Scientist: How does a nanobody grip a site where greasy side chains lie beside an acidic group and exposed backbone? It has to cover the first without leaving the others short of polar partners. The target is a dinitrogenase iron-molybdenum cofactor biosynthesis domain-containing protein from Methanobacterium.

Target sequence: MPIKVAAASSDGKLVNQHFGKAQKFLIFEIKDNGEQEFIELRETDPRCGGDPDIKEKTIDLISDCDFLLVSQIGPGAQKKLLSRGVQPLIMPVFIEDALEKLYSLMQDE

Starting nanobody: QVQLVESGGGLVQAGGSLRLSCAASGSVLSLYWTGWYRQAPGKQRELVAAIKANGSTKYADSVKGRFTLSRDNAKNTVYLQMNSLKPEDTAVYYCNVITPNSYWGQGTQVTVSS

Predicted complex (target, then binder):
């Protein structure tokens, strides 16, 4: 079963962003065979950081994803993501390694 | 720390049905994907069905249309209804939450005879 994953990253290499401050999300698909495909970069409006309405817009931006990789996330944002069918995972490592770990959790070791 | 306990396995004739239960000791089913996995002798464990925290489901192609996930939040339990069972479904079945720190239980044996 293929899965769509958003990674909160400022440099496109590390999962290094707290959800509340993240402006860039790289979107990947993990195929049934474990192949990682980069789909696109999605960006928030940088002028609106910290606004509670912007957090809802940020959640909308990635609401089609199954998982969200972050370095940190607050309980309010976690609850909202879960209600939208997006599971946040705290995995502050290289994106490629996080995707490999997630694949192993979804399939076999 | 959360414990997940599988039950409901047994011996059944091909074409039969079984309902597996996955009981959680805490409220993790509202926070994480819960997956049903199976491991046949000599094979690697595979994910066959998953239910998200919001209740939506995904299935492996090998079980689509035959297996159905459901959840009872009041009982902290996920169910796997397995219909039209085949000998190929013979395995130990495990449930687990999908997190980096997941823990495997003993599982429940399902044996489908021809």
């Amino acid at each position: 079963m293929p899965i769509k994953v958003a990674a909160a990253s400022s440099d496109g290499k590390l999962v290094n962003q707290h959800f509340g401050k993240a402006q860039k999300f790289l979107i990947f698909e993990i195929k049934d065979n474990g192949e990682q495909e980069f789909i696109e970069l999605r960006e928030t409006d940088p002028r609106c950081g910290g606004d509670p309405d912007i957090k809802e817009k940020t959640i909308d931006l990635i609401s089609d994803c199954d998982f969200l990789l972050v370095s940190q996330i607050g309980p309010g944002a976690q609850k909202k993501l879960l209600s939208r069918g997006v599971q946040p995972l705290i995995m502050p490592v290289f994106i490629e390694d996080a995707l490999e770990k997630l694949y192993s959790l979804m399939q076999d070791e | 720390q959360v414990q997940l306990v599988e039950s409901g396995g047994g011996l059944v004739q091909a074409g039969g049905s079984l309902r597996l239960s996955c009981a959680a000791s805490g409220s993790v089913l509202s926070l994480y994907w819960t997956g049903w996995y199976r491991q046949a002798p000599g094979k690697q464990r595979e994910l066959v069905a998953a239910i998200k925290a919001n209740g939506s489901t995904k299935y492996a192609d090998s079980v689509k249309g035959r297996f159905t996930l459901s959840r009872d939040n009041a009982k902290n339990t996920v169910y796997l209804q397995m219909n039209s069972l085949k000998p190929e479904d013979t395995a130990v079945y495990y449930c687990n939450v999908i997190t980096p720190n997941s823990y495997w239980g003993q599982g429940t044996q399902v044996t489908v005879s021809s």

Colleague: Every structure here is computed, and the effect of each substitution is inferred from the predicted interface rather than measured. Each step changes the parent sequence, meaning the best design so far. Residues are numbered sequentially along each chain, not by an antibody scheme.

Scientist: What does Y32F do in the binder's CDR1?

Colleague: It is predicted to bind about as tightly as before, so the parent sequence stays. Either ring rests against target Q87, which suggests that the tyrosine hydroxyl adds little.

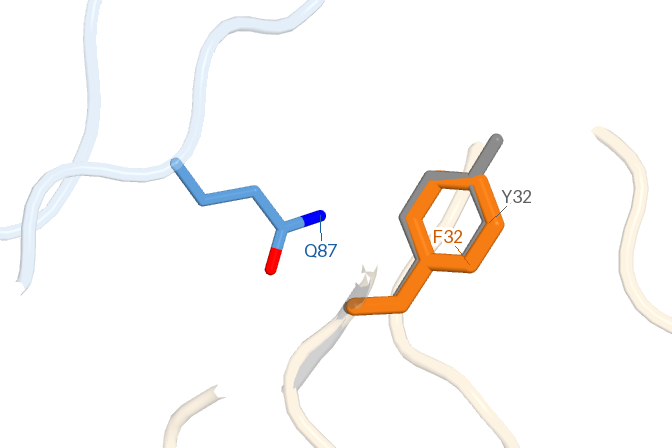
Y32F beside target Q87, with the old side chain gray, the new one orange and target residues blue. These views use one predicted model apiece and draw its polar contacts as dashes; the text follows the consensus of the predictions, so the two can differ.

Scientist: And A53T, in CDR2?

Colleague: That variant is predicted to bind more weakly and is dropped. Binder A53 touches target L82, and threonine keeps that contact while hydrogen bonding to the L82 backbone. Binder P100 also meets target L105, but binder K52 loses its hydrogen bond to the backbone of target G85. The branched side chain may fit awkwardly here.

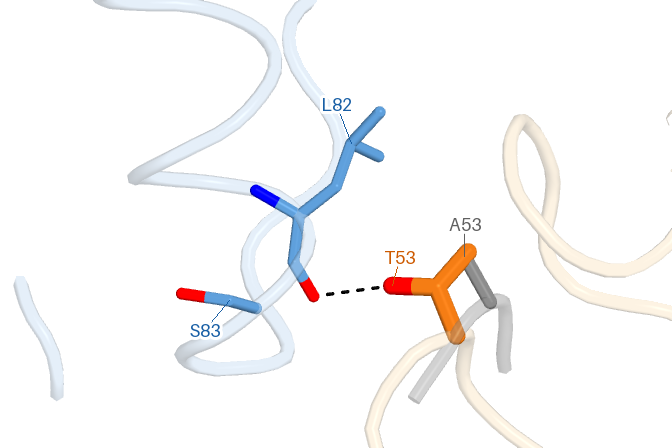
A53T with target L82 and S83.

Scientist: What about K58F, further along CDR2?

Colleague: Much weaker binding is predicted. Binder K58 lies against target M1, hydrogen bonds to the backbone of target P2 and forms a salt bridge with target D66. With phenylalanine, the binder cannot be placed reliably. A nonpolar ring can supply neither polar interaction, which is the likely cost, and lysine stays.

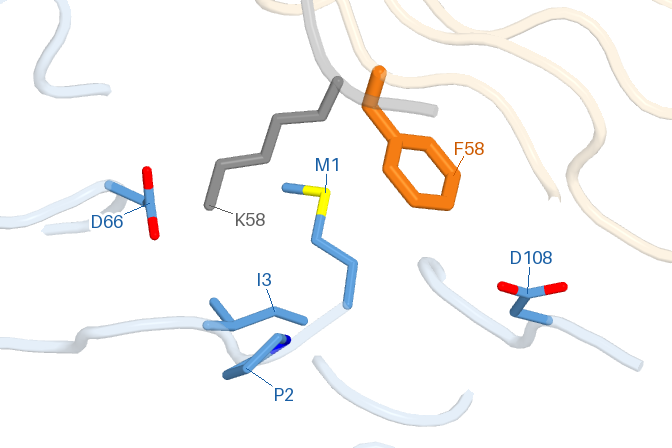
K58F with target M1, P2, I3, D66 and D108.

Scientist: How does A53R fare?

Colleague: It is predicted to bind far more weakly than the parent sequence. No dependable arrangement of the complex emerges, so there are no new contacts to read. Plausibly, a long, charged side chain cannot be accommodated where alanine's methyl meets target L82.

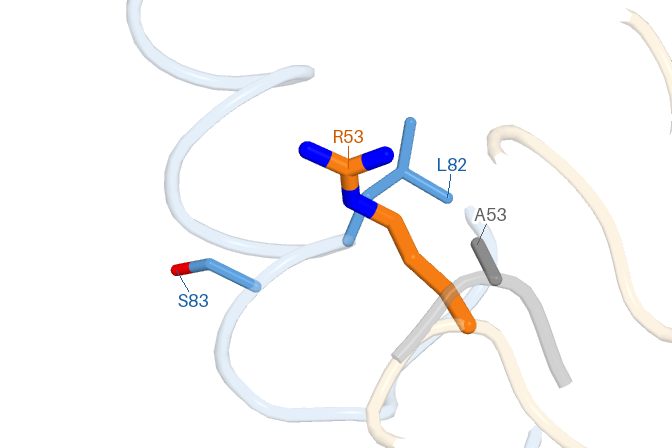
A53R with target L82 and S83.

Scientist: And A53S at the same position?

Colleague: This one is predicted to bind more tightly, and it becomes the parent sequence. Serine keeps the contact with target L82 and hydrogen bonds to its backbone. Binder N54 shifts from target S83 to R84, binder I98 reaches target L105, and binder K52 loses its bond to the target G85 backbone. Threonine makes the same exchange of hydrogen bonds, so the inference is that a hydroxyl helps here only without the extra methyl.

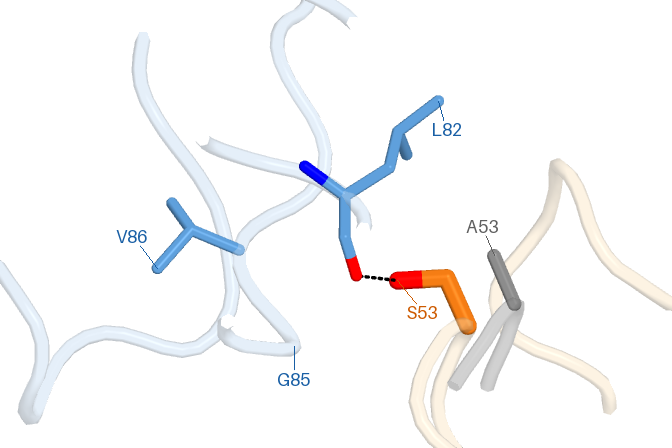
A53S with target L82, G85 and V86.

Scientist: With S53 in the binder, what does Y59V do in CDR2?

Colleague: Predicted binding is essentially unchanged, and the substitution is not kept. Tyrosine and valine each only graze target M1, so this side chain seems to matter little to the interface.

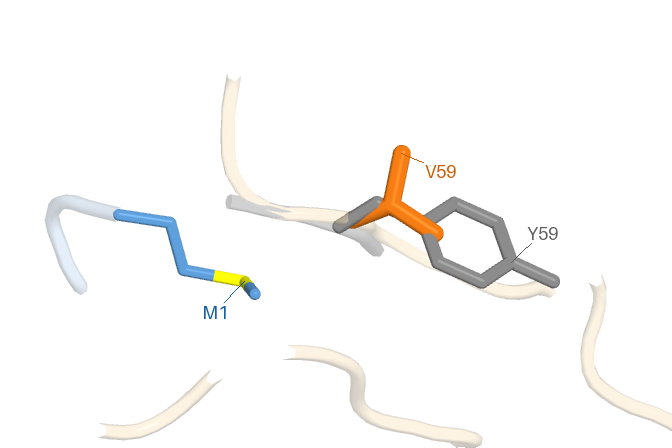
Y59V with target M1.

Scientist: What happens with P100Y, in CDR3?

Colleague: The variant is predicted to bind more tightly, so Y100 joins S53 in the parent sequence. Neither proline nor tyrosine holds a consistent contact with the target at this step, so direct contacts don't explain the gain. Nearby, binder S102 now touches target L105 and hydrogen bonds to its backbone, while binder K52 leaves target G85. Replacing a rigid proline may let the loop settle differently.

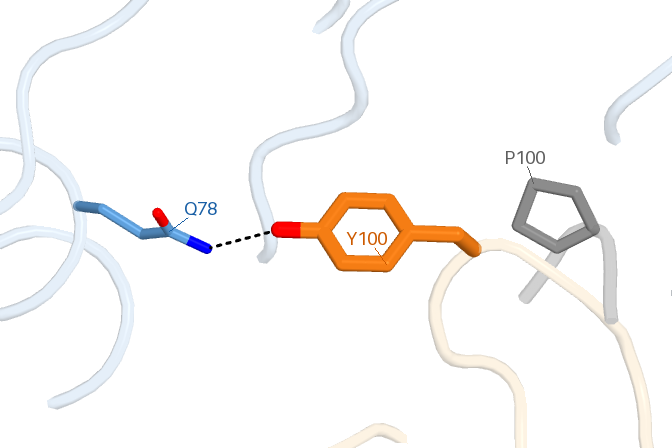
P100Y with target Q78.

Scientist: Back in CDR1, what about Y32R?

Colleague: Weaker binding is predicted, and tyrosine stays. Where the ring rests on target Q87, arginine only brushes Q87 and L82. Binder Y100 gains contacts with target L89 and I90, but target D108 loses both its salt bridge with binder R45 and its contact with binder W104. Since phenylalanine is tolerated, the useful feature at position 32 is probably the ring.

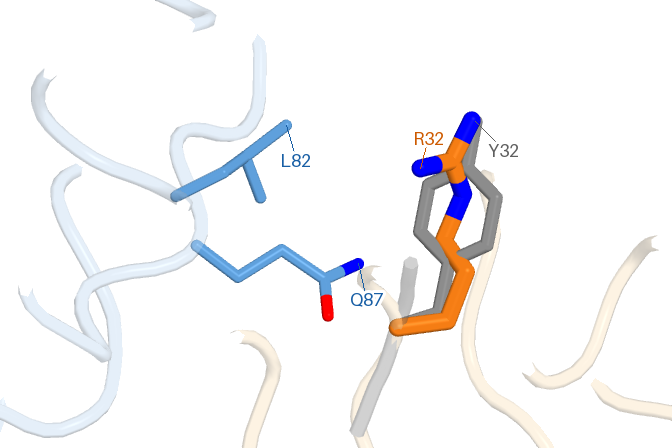
Y32R with target L82 and Q87.

Scientist: What comes of A50Q in CDR2?

Colleague: It is predicted to bind more weakly and is set aside. Alanine scarcely reaches target M1, whereas glutamine lies against it and hydrogen bonds to target D66. Binder K52 also gains contacts with target D66 and G85. However, binder W33 loses contact with target D66, binder Y37 with target M106, and binder K58 no longer bonds to the target P2 backbone. The larger residue seems to disturb interactions worth more than those it adds.

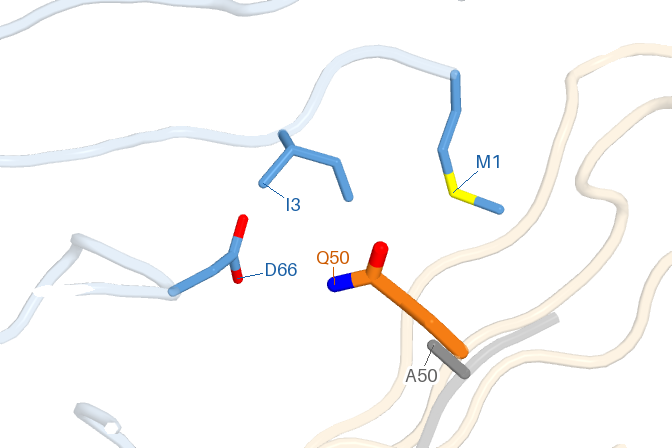
A50Q with target M1, I3 and D66.

Scientist: How does K58M compare with the parent sequence?

Colleague: It is predicted to bind much more weakly. Lysine's links to target M1, P2 and D66 give way to a complex too uncertain to interpret. Methionine is similarly long and flexible but uncharged. Taken with the phenylalanine result, that points to the charged amino group as what this position needs.

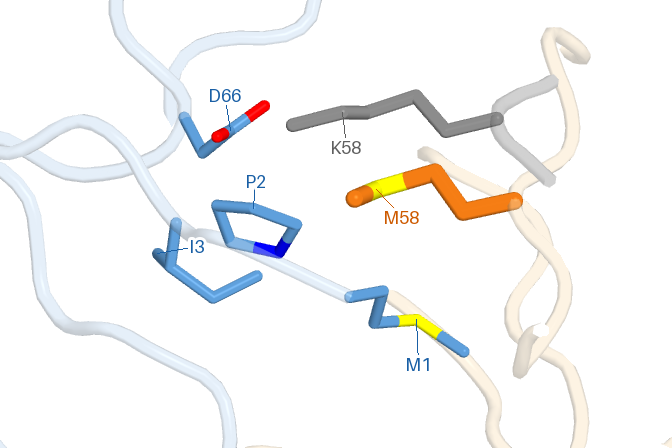
K58M with target M1, P2, I3 and D66.

Scientist: What does W33R do in CDR1?

Colleague: Predicted binding is far weaker, so it is not carried forward. Binder W33 nestles against target I3, D66, F67 and M106, and its backbone hydrogen bonds to target Q87. Arginine retains only the F67 contact. Binder K58 also loses its bond to target P2 and its close packing with D66, and binder Y37 parts from target M106. Despite the nearby acid, this largely hydrophobic patch appears to suit a charge poorly.

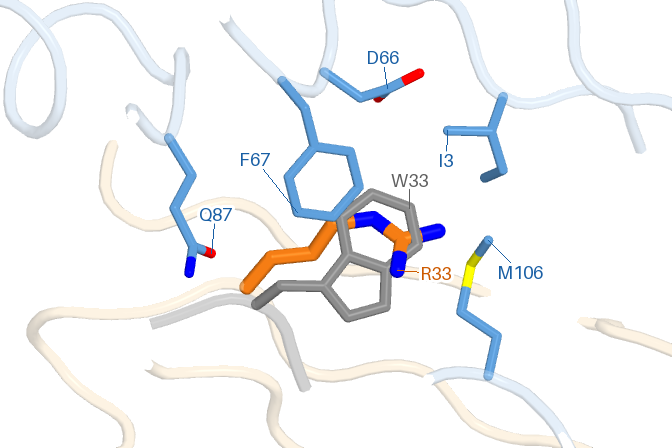
W33R with target I3, D66, F67, Q87 and M106.

Scientist: And Y100R in CDR3?

Colleague: The binder is predicted to bind far more weakly, so tyrosine remains. Tyrosine has no consistent partner in the parent sequence, and arginine only skims target E109. Elsewhere, binder Y37 and K52 gain hydrogen bonds to the target backbone at M106 and G85, respectively. But target Q87 loses its contact with binder Y32 and its bond to the binder W33 backbone, and binder S53 loses its bond to target L82. The damage looks indirect, perhaps a shift in how the whole binder sits.

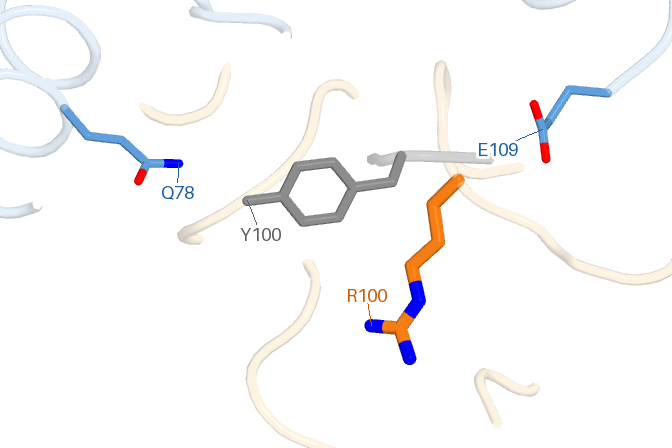
Y100R with target Q78 and E109.

Scientist: What about I98K in the same loop?

Colleague: Much weaker binding is predicted, and isoleucine stays. Binder I98 sits against target F67, L105 and M106 while its backbone bonds to target Q87. The lysine variant has no trustworthy placement, presumably because burying a charge among those nonpolar side chains is costly.

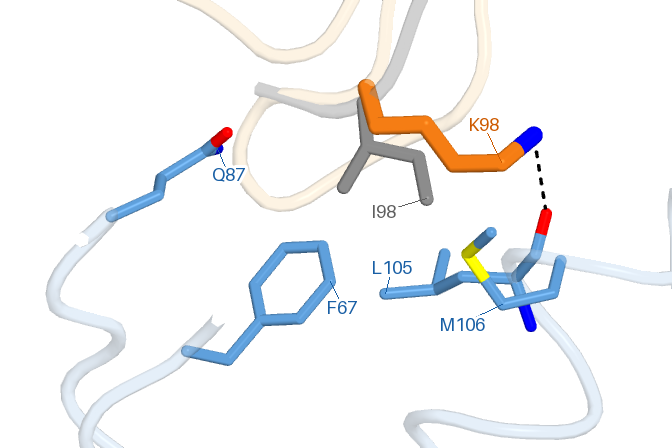
I98K with target F67, Q87, L105 and M106.

Scientist: How does N96D, also in CDR3, turn out?

Colleague: It is predicted to bind more weakly and is not kept. Asparagine makes glancing contact with target L105, and aspartate with L105 and M106. Binder Y100 even gains a contact with target L89 and a bond to the target I90 backbone, so the contacts don't explain the loss. An unpaired charge near a hydrophobic surface is one possibility.

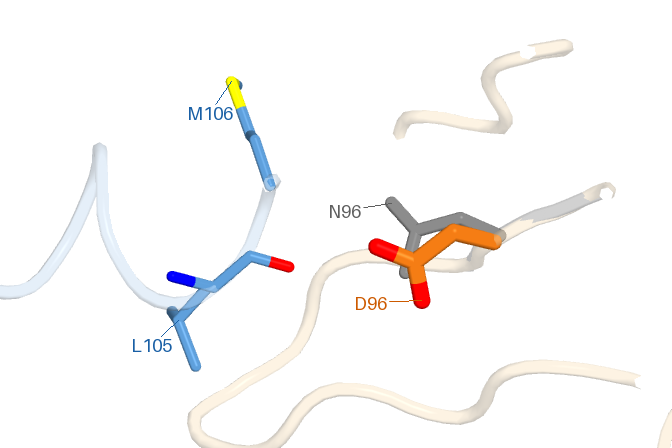
N96D with target L105 and M106.

Scientist: What does W33F do in CDR1?

Colleague: This variant is predicted to bind more tightly and becomes the parent sequence, with S53 and Y100 retained. Phenylalanine gives up target M106 but keeps I3, D66, F67 and the backbone bond to Q87. Binder K52 closes against target D66, binder N96 bonds to the target L105 backbone, and binder Y100 meets target L89, although binder W104 leaves target D108. The smaller ring may cover the patch while letting its neighbors seat better.

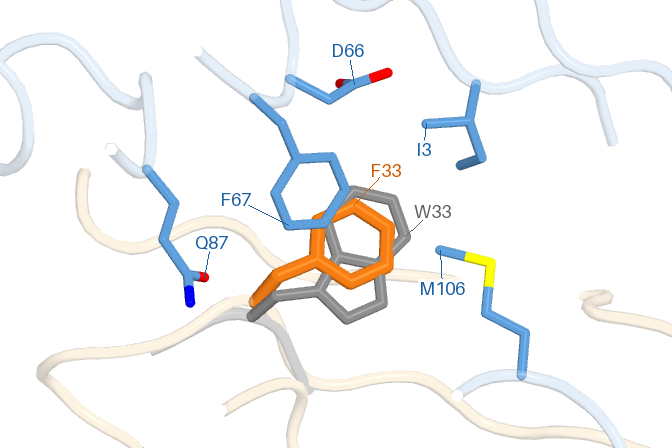
W33F with target I3, D66, F67, Q87 and M106.

Scientist: And F33I from there?

Colleague: It is predicted to bind far more weakly, so phenylalanine stays. The ring's contacts with target I3, D66 and F67 have no readable counterpart, because the modelled complex becomes unreliable. Hydrophobicity alone seems insufficient, and a flat aromatic face probably matters.

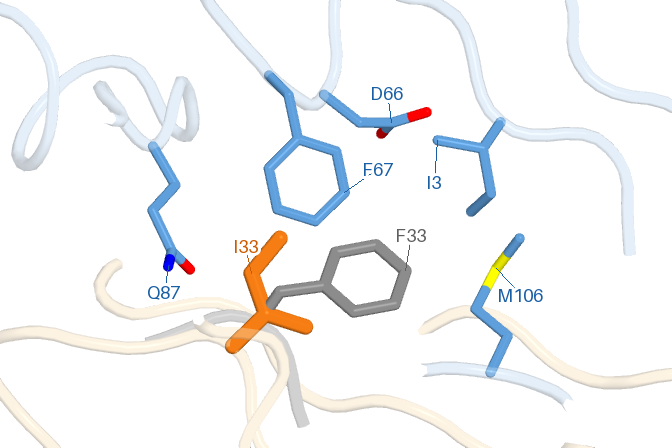
F33I with target I3, D66, F67, Q87 and M106.

Scientist: Which design comes out best overall?

Colleague: The one carrying W33F, A53S and P100Y, which is predicted to bind much more tightly than the starting nanobody and has a confidently modelled interface.

Final sequence: QVQLVESGGGLVQAGGSLRLSCAASGSVLSLYFTGWYRQAPGKQRELVAAIKSNGSTKYADSVKGRFTLSRDNAKNTVYLQMNSLKPEDTAVYYCNVITYNSYWGQGTQVTVSS

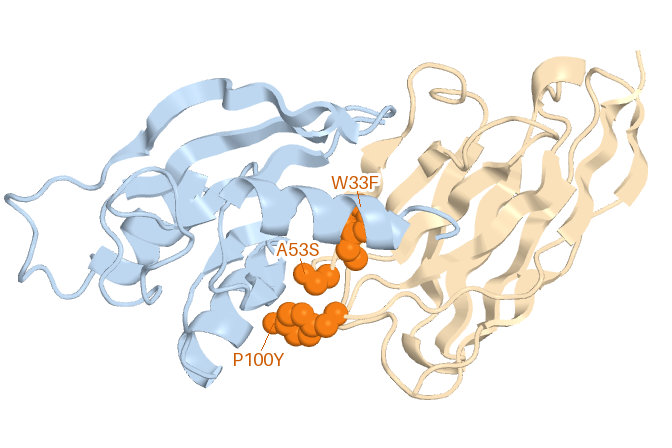
The final complex, with the target pale blue, the binder pale orange and the side chains that differ from the start as orange spheres.

Scientist: So what does this target want from a binder?

Colleague: The predictions favor a nonpolar center with a polar rim. In the center, an aromatic ring at binder position 33, preferably phenylalanine, joins binder I98 in covering target I3, F67, L105 and M106, and both use their backbones to bond to target Q87. At the rim, binder K52 and K58 pair with target D66, and K58 also bonds to the target P2 backbone.

They also favor a small hydroxyl at binder position 53 for the target L82 backbone, and a ring at binder position 32 against target Q87. Tyrosine is preferred at binder position 100, where it ends up against target L89 and I90, although its benefit appears before those contacts do.

The things to avoid in the binder, on these predictions, are positive charge at 32, 33, 98 or 100, aspartate at 96, isoleucine at 33, nonpolar replacements for K58, glutamine at 50, and threonine or arginine at 53. An added hydrogen bond seems to help only when the side chain that brings it also fits.